The binder covers a largely hydrophobic surface of profilin, where the helices near the two ends of the chain flank an exposed stretch of beta sheet, with polar and charged loops around the rim. The binder is a helical minibinder of 70 residues.

Target sequence: MAGWNAYIDNLMADGTCQDAAIVGYKDSPSVWAAVPGKTFVNITPAEVDILVGKDRSSFFVNGLTLGGQKCSVIRDSLLQDGEFTMDLRTKSTGGAPTFNITVTMTAKTLVLLMEINVHLPKFDQDFFFSFLVKLGV

Starting binder: MAELFSLSDEALRELMEAFREAINEIRSSGLSPAEKEILIRRARKLFYVRLIAMRIREMEEEEEEEEEEQ

A model of the two together, with the target as the first chain:
């Protein structure tokens, strides 16, 4: 647990993200580190279970929540070897801006980022998908 | 950039090459300069997220080795 806040500091350092968290998903899921007073600090075990669950289709229809924030699932390769990533977008009410969320999985953790108000045209999203495939690990 | 010594040396090289290819594709596209800047900034962030995940995997492997020694 020591040093997890250093990863949060690194993720937040360039000013492009408004929230970040590192979440343990094994055994009893819990938030190991997060930006205080933001959204990801409130992520629940039930929300984690949906993210890492074997049902990879229901959340495309129903969405999901993170720290109570409703999200749409844009792309899911979280359990896919060589990718281990998932892209989400916050749902907006009343025309408020939406924010991109990236989830990355390691052996014991999920690394979550919420970006600052970034507007990406649809063709930019298709290009990013191609880029993410090329970033296979 | 510090090199990783485990299996990640090859993974790091592949990640850097994929990042370079993505940057080259963005720069050679017919997109406007403003659109290119937005895409490059996002590509850099995704690259950094992948690097952080690799560093966490390295730490996870070290923790497993320490547990086995106890």
């Amino acid at each position: 647990m020591a040093g997890w806040n250093a990863y949060i500091d690194n993720l937040m350092a360039d000013g492009t993200c408004q929230d970040a968290a590192i979440v343990g998903y094994k055994d009893s899921p819990s938030v190991w580190a997060a930006v205080p007073g933001k959204t990801f600090v409130n992520i629940t075990p039930a929300e984690v279970d949906i993210l890492v669950g074997k049902d990879r289709s229901s959340f495309f229809v129903n969405g999901l929540t993170l720290g109570g924030q409703k999200c749409s699932v844009i792309r899911d390769s979280l359990l896919q070897d060589g990718e281990f990533t998932m892209d989400l977008r916050t749902k907006s009410t009343g025309g408020a801006p939406t924010f991109n969320i990236t989830v990355t999985m390691t052996a014991k953790t999920l690394v979550l980022l919420m970006e600052i108000n970034v507007h990406l045209p649809k063709f930019d999203q298709d290009f990013f998908f191609s880029f993410l495939v090329k970033l296979g690990v | 950039m510090a090199e990783l010594f485990s299996l990640s040396d090859e993974a790091l090289r592949e990640l850097m090459e994929a990042f370079r290819e993505a940057i080259n594709e963005i720069r050679s596209s017919g997109l406007s300069p403003a659109e290119k800047e937005i895409l490059i900034r996002r590509a850099r962030k995704l690259f950094y997220v992948r690097l952080i995940a690799m560093r966490i995997r390295e730490m996870e492997e070290e923790e497993e080795e320490e547990e086995e020694e106890q």

All structures and outcomes here are computed rather than measured, with changes in binding reflecting how a structure prediction model rates each variant's interface. Every edit changes the binder and is compared with the best design so far.

## Trial 1: L39→E

What happens when L39 in helix 3 becomes glutamate?

Result: Predicted binding is about the same, and the edit is dropped. Leucine lies against target F127 and F128, while glutamate finds no lasting partner. The binder repositions, losing its R42 salt bridge to target E115 but gaining contacts with target L120, F123 and V137, which may compensate.

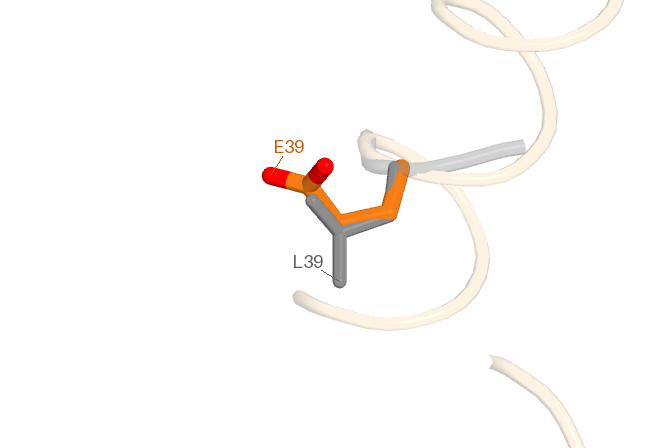
L39→E, with the old binder laid onto the new pose, the old side chain gray and the new one orange; target residues, blue in close-ups, are too distant to appear. In every panel, a dashed line is a polar contact in that particular model; the text goes by what most predictions agree on, which may be fewer bonds.

## Trial 2: R55→H

How does histidine compare with arginine at position 55 of helix 3?

Result: Predicted binding is stronger, and H55 is kept. Arginine only grazes target Y7, whereas histidine rests against it and forms a hydrogen bond. A compact polar ring seems well matched to tyrosine, which offers both a flat face and a hydroxyl.

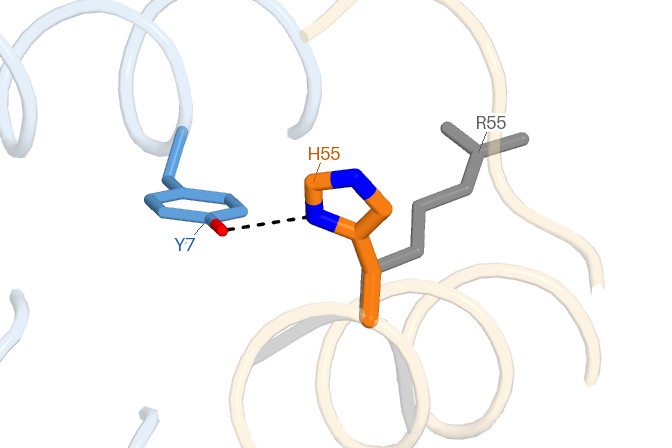
R55→H beside target Y7.

## Trial 3: R50→M

What does methionine do in place of R50 in helix 3?

Result: The predicted loss is large, so R50 stays. Arginine touches target V137 but also sits near the like-charged target R75. Removing that charge might seem helpful, yet the model can no longer place the binder reliably. A long nonpolar chain is apparently no substitute for arginine's polar tip.

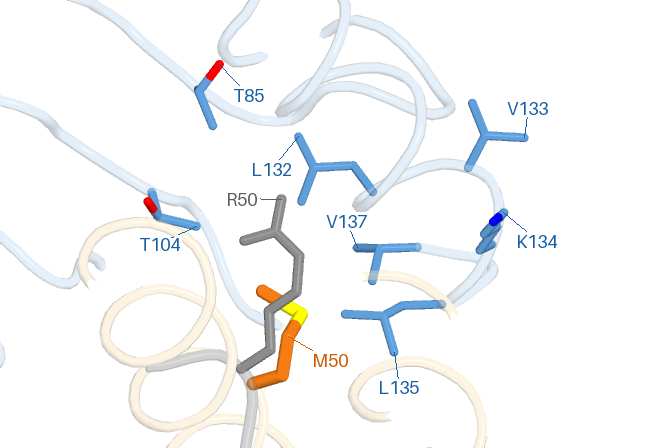
R50→M among target residues including L132, L135 and V137.

## Trial 4: E35→R

What follows from reversing the charge at position 35 in helix 3?

Result: Predicted binding is far weaker, and the edit is discarded. Glutamate forms a salt bridge with target K122 and touches target F123. The variant has no dependable pose, plausibly because arginine turns attraction to the lysine into repulsion.

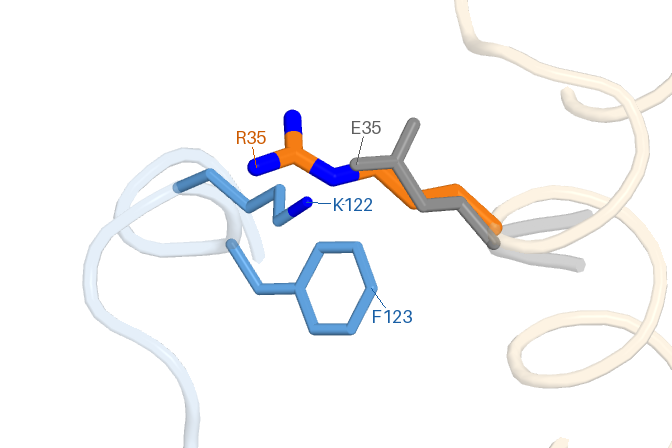
E35→R near target K122 and F123, with the variant laid onto the earlier pose.

## Trial 5: A11→K

What is the effect of lysine at position 11 in helix 2?

Result: The prediction hardly moves, and A11 remains. Alanine just brushes target G136, and lysine makes no persistent contact. This peripheral position seems to contribute little either way.

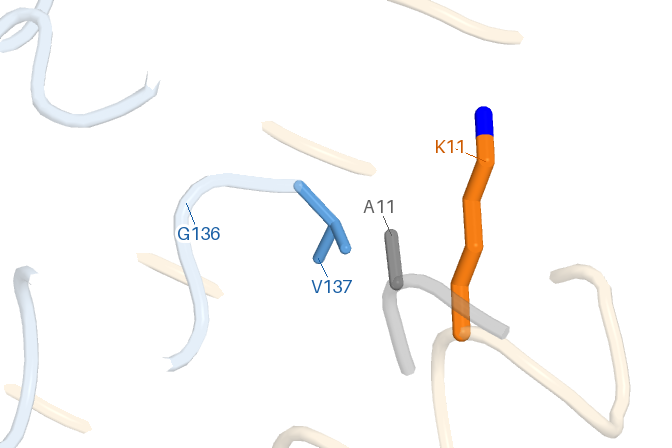
A11→K near target G136 and V137.

## Trial 6: R50→A

How does the design respond to a small side chain at position 50?

Result: A large predicted loss leaves R50 in place. Alanine cannot match arginine's reach toward target V137, and the binder's placement becomes uncertain. With methionine also failing, something specific to arginine probably outweighs its proximity to target R75.

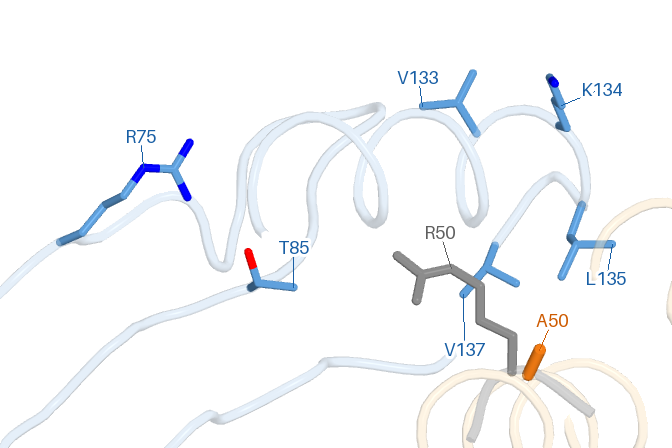
R50→A with target residues including R75, L135 and V137.

## Trial 7: E60→Y

What happens with tyrosine at position 60, late in helix 3?

Result: Predicted binding falls sharply, so E60 is retained. Glutamate hydrogen-bonds to target T106 and to the backbone of target A107 and K108. A carboxylate can accept several such bonds at once, which a bulky tyrosine is unlikely to reproduce. No reliable pose emerges.

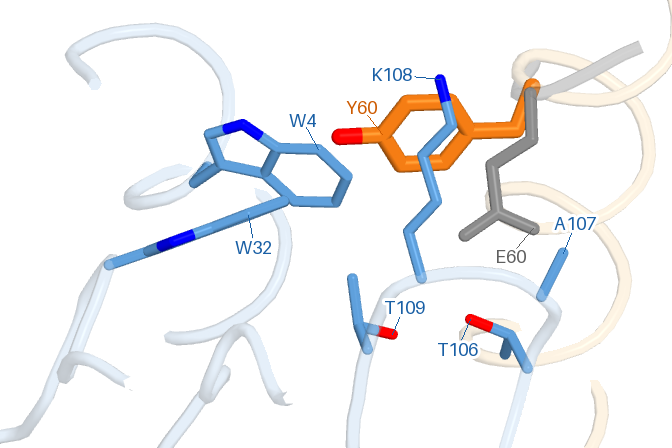
E60→Y near target T106, A107 and K108, with the variant laid onto the earlier pose.

## Trial 8: I56→E

What does a negative charge do at position 56 in helix 3?

Result: It brings a large predicted loss and is dropped. Isoleucine nestles against target W4, Y7 and T106. Burying glutamate in this mostly nonpolar patch would be costly, which may explain why the model cannot settle on a complex.

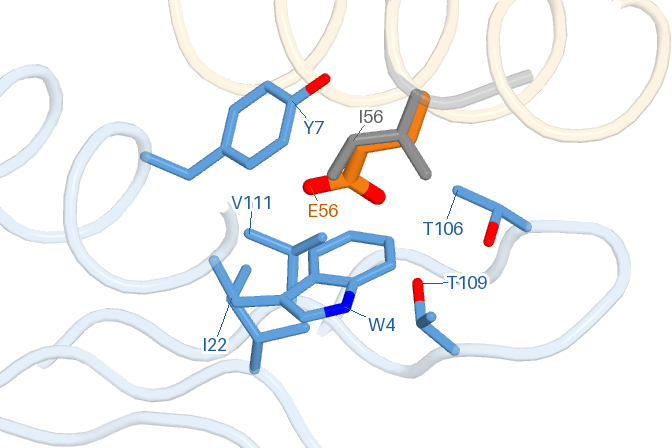
I56→E near target W4, Y7 and T106, with the variant laid onto the earlier pose.

## Trial 9: A53→S

What comes of adding a hydroxyl to A53 in helix 3?

Result: Predicted binding is much weaker, and A53 stays. Alanine touches target T104 and T106 only lightly, yet serine leaves the pose unresolved. Those contacts do not explain so large an effect, though a buried hydroxyl or serine's lower helix preference could contribute.

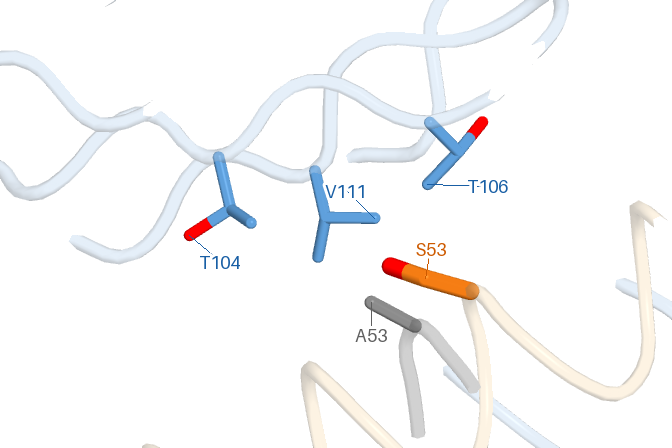
A53→S beside target T104, T106 and V111.

## Trial 10: K45→A

What happens when K45 in helix 3 is trimmed to alanine?

Result: This is a predicted gain, and A45 is carried forward. Lysine presses against target C17 and L113, while alanine only skims target T16, L113 and E115. Elsewhere, binder L31, I38 and R41 gain contacts with target F123, N117 and T16, respectively. Removing a long, charged side chain may let the helix seat better.

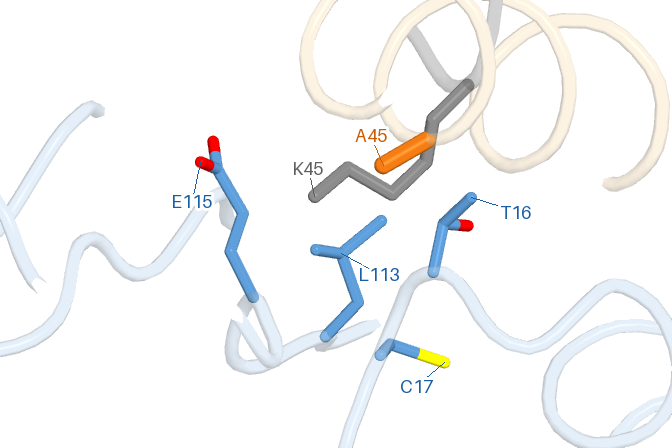
K45→A with target T16, C17, L113 and E115.

## Trial 11: E60→D

How does a shorter acid fare at position 60?

Result: Predicted binding weakens, so E60 remains. Aspartate forms a salt bridge with target K108 but lacks glutamate's hydrogen bonds to the target's T106–K108 loop. The binder also moves, breaking the bridge between its E35 and target K122. Reach appears to matter here as well as charge.

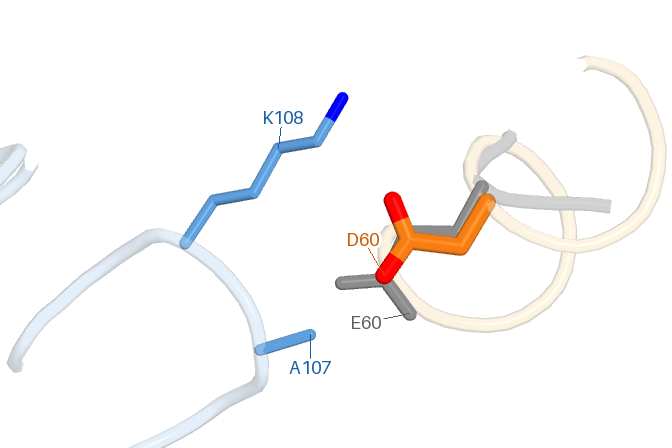
E60→D near target A107 and K108, with the old binder laid onto the new pose.

## Trial 12: A43→Q

What does glutamine do in place of A43 in helix 3?

Result: The edit gives a predicted loss and is discarded. Alanine grazes target L135, while glutamine gains no stable partner. The binder rearranges, picking up target H119 and L132 but losing its A18 contact with target L135 and its E35 bridge to target K122. The larger polar side chain may not fit the earlier arrangement.

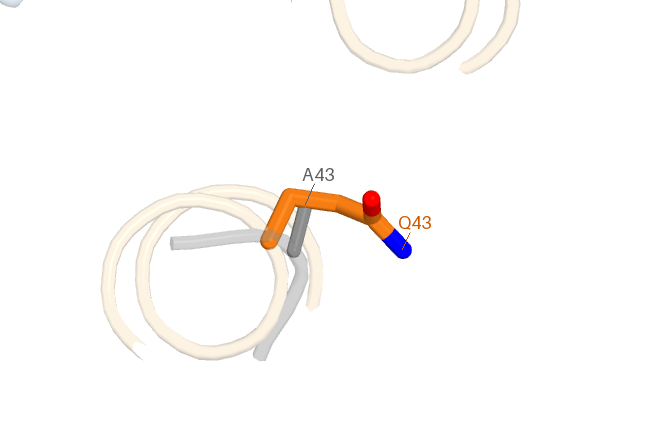
A43→Q, with the old binder laid onto the new pose and no target residue near enough to draw.

## Trial 13: V49→L

How does leucine compare with valine at position 49 in helix 3?

Result: Predicted binding strengthens, and L49 is adopted. Valine contacts target V111 and L113; leucine keeps these and extends to target T102 and T104, probably filling the space over the sheet better. Binder R57 also gains a hydrogen bond to target T104, while binder Y48 trades target N10 and L11 for D14.

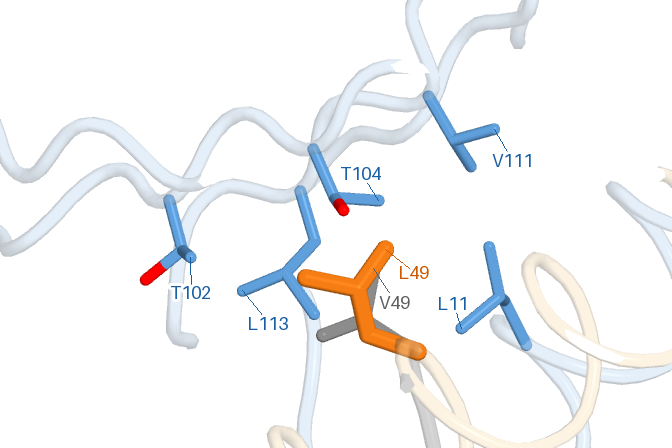
V49→L with target L11, T102, T104, V111 and L113.

## Trial 14: L46→A

What follows from shortening L46 in helix 3?

Result: Predicted binding is weaker, and L46 stays. Leucine spans target T102, L132 and L135, whereas alanine keeps only a faint touch on L135. The edit likely leaves a hydrophobic gap between the target's sheet and its last helix.

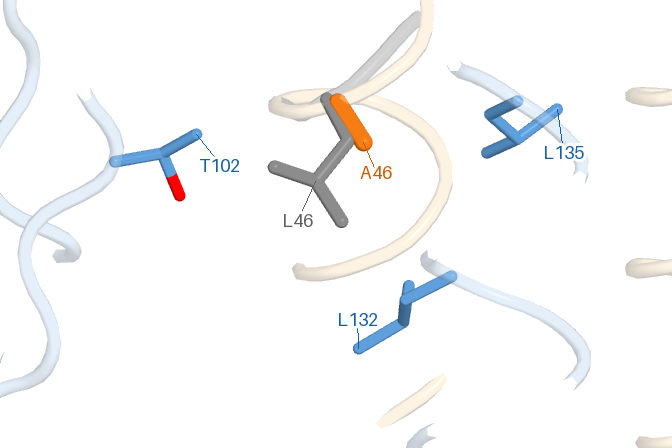
L46→A with target T102, L132 and L135.

## Trial 15: M54→R

What is the effect of arginine at position 54 in helix 3?

Result: There is no real predicted change, and M54 is retained. Neither side chain engages the target consistently, which probably explains why the new charge matters so little.

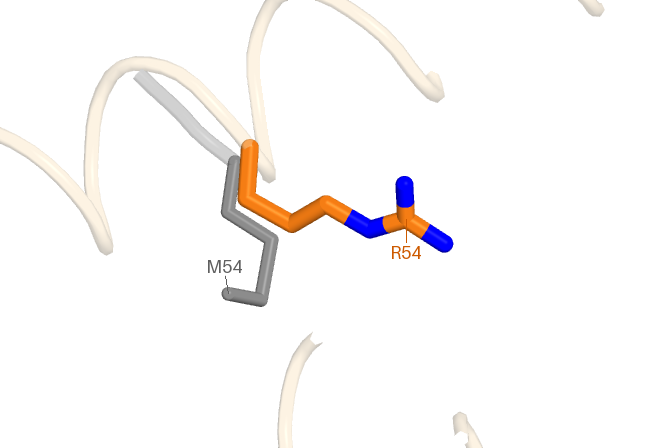
M54→R, with no target residue near enough to draw.

## Trial 16: A11→K + R41→A + Y48→W

What happens when one edit in helix 2 joins two in helix 3?

Result: Together they give a predicted gain, and all three are kept. Position 11 stays clear of the target, position 41 still touches target T16, and position 48 still rests on target D14. Binder E21 gains target F131, and binder L39 switches from target F128 to F129. A11→K alone was neutral on an earlier design, but nothing separates the other edits, so none can take the credit.

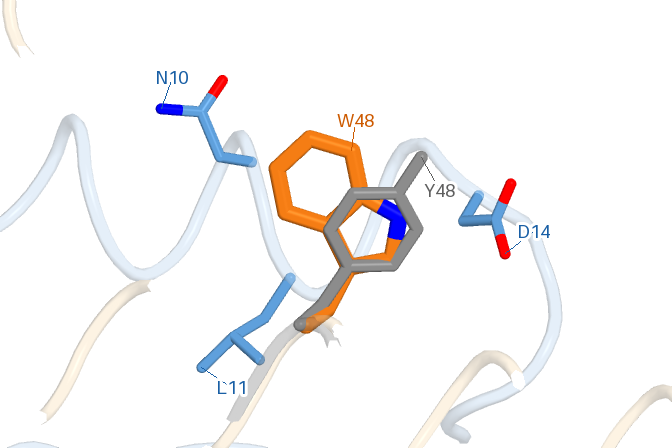
Y48→W with target N10, L11 and D14.

## Trial 17: A18→V

How does valine fare at position 18 in helix 2?

Result: Predicted binding is essentially unchanged, and A18 remains. Valine keeps alanine's contact with target L135 and adds target K134. There seems to be room for it, but the extra contact brings no evident benefit.

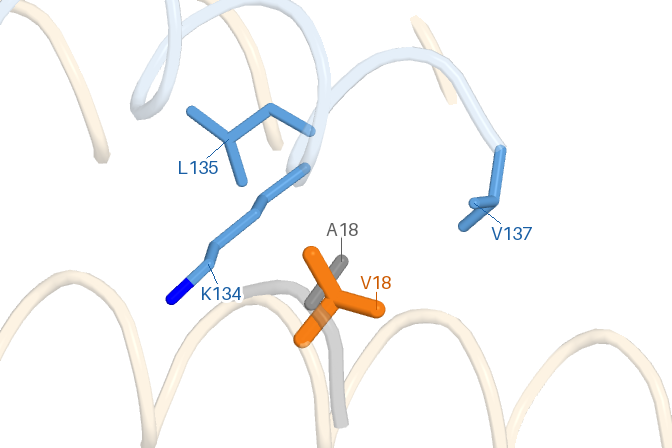
A18→V with target K134, L135 and V137.

## Trial 18: R50→A

What does alanine at position 50 do in the design as it now stands?

Result: The predicted loss is again large, and R50 stays. Arginine now lies against target L135 and V137 and hydrogen-bonds to the backbone of V137. Alanine can offer no such bond, and the model finds no trustworthy placement. The gains elsewhere do not appear to make this arginine dispensable.

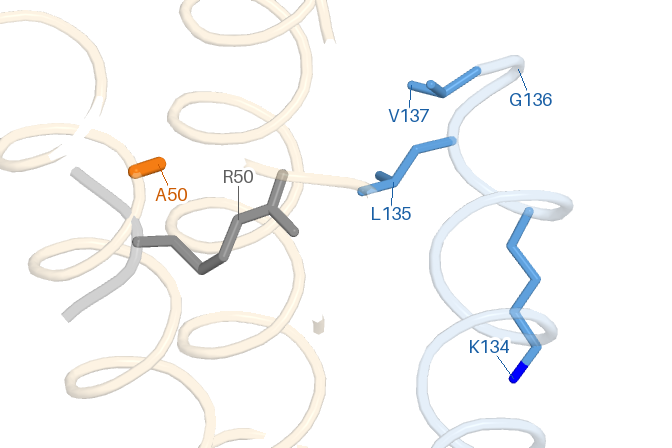
R50→A with target K134, L135, G136 and V137.

## What this target wants

The overall best design comes from trial 16 and carries A11→K + R41→A + K45→A + Y48→W + V49→L + R55→H. Its predicted binding is far stronger than that of the starting design, and its interface is modelled with confidence.

Final binder: MAELFSLSDEKLRELMEAFREAINEIRSSGLSPAEKEILIARARALFWLRLIAMHIREMEEEEEEEEEEQ

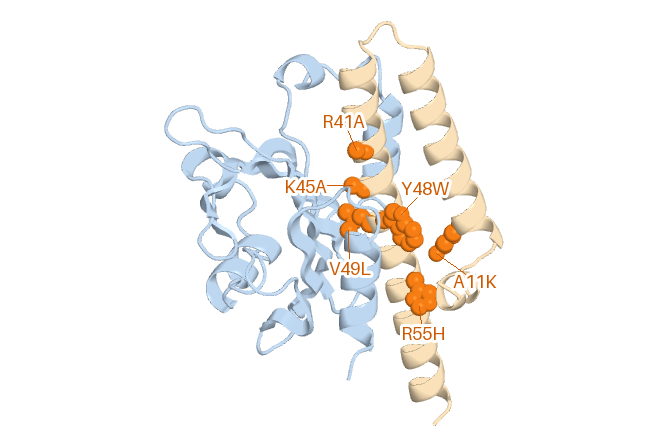
The final complex, with the target pale blue, the binder pale orange and side chains that differ from the start as orange spheres.

The predictions favor a binder whose helix 3 lays nonpolar side chains along the target's sheet and flanking helices. Binder L46 meets target T102, L49 covers target T102, T104, V111 and L113, and I56 sits against target W4 and Y7. Alanine is preferred to the alternatives tried at binder positions 43, 45 and 53. Helix 2 adds contacts with target F131 and L135.

Around this core, the predictions favor specific polar partners: binder E35 for target K122, R50 for the target's chain end at V137, H55 for target Y7, and E60 for the target's T106–K108 loop. Binder positions 11, 18, 39 and 54 tolerate the substitutions tried.

The changes to avoid, on these predictions, are reversing the charge at binder position 35, putting an acid at 56, shrinking L46, adding polar groups at 43 or 53, and replacing R50 or E60, where even the closely related aspartate falls short.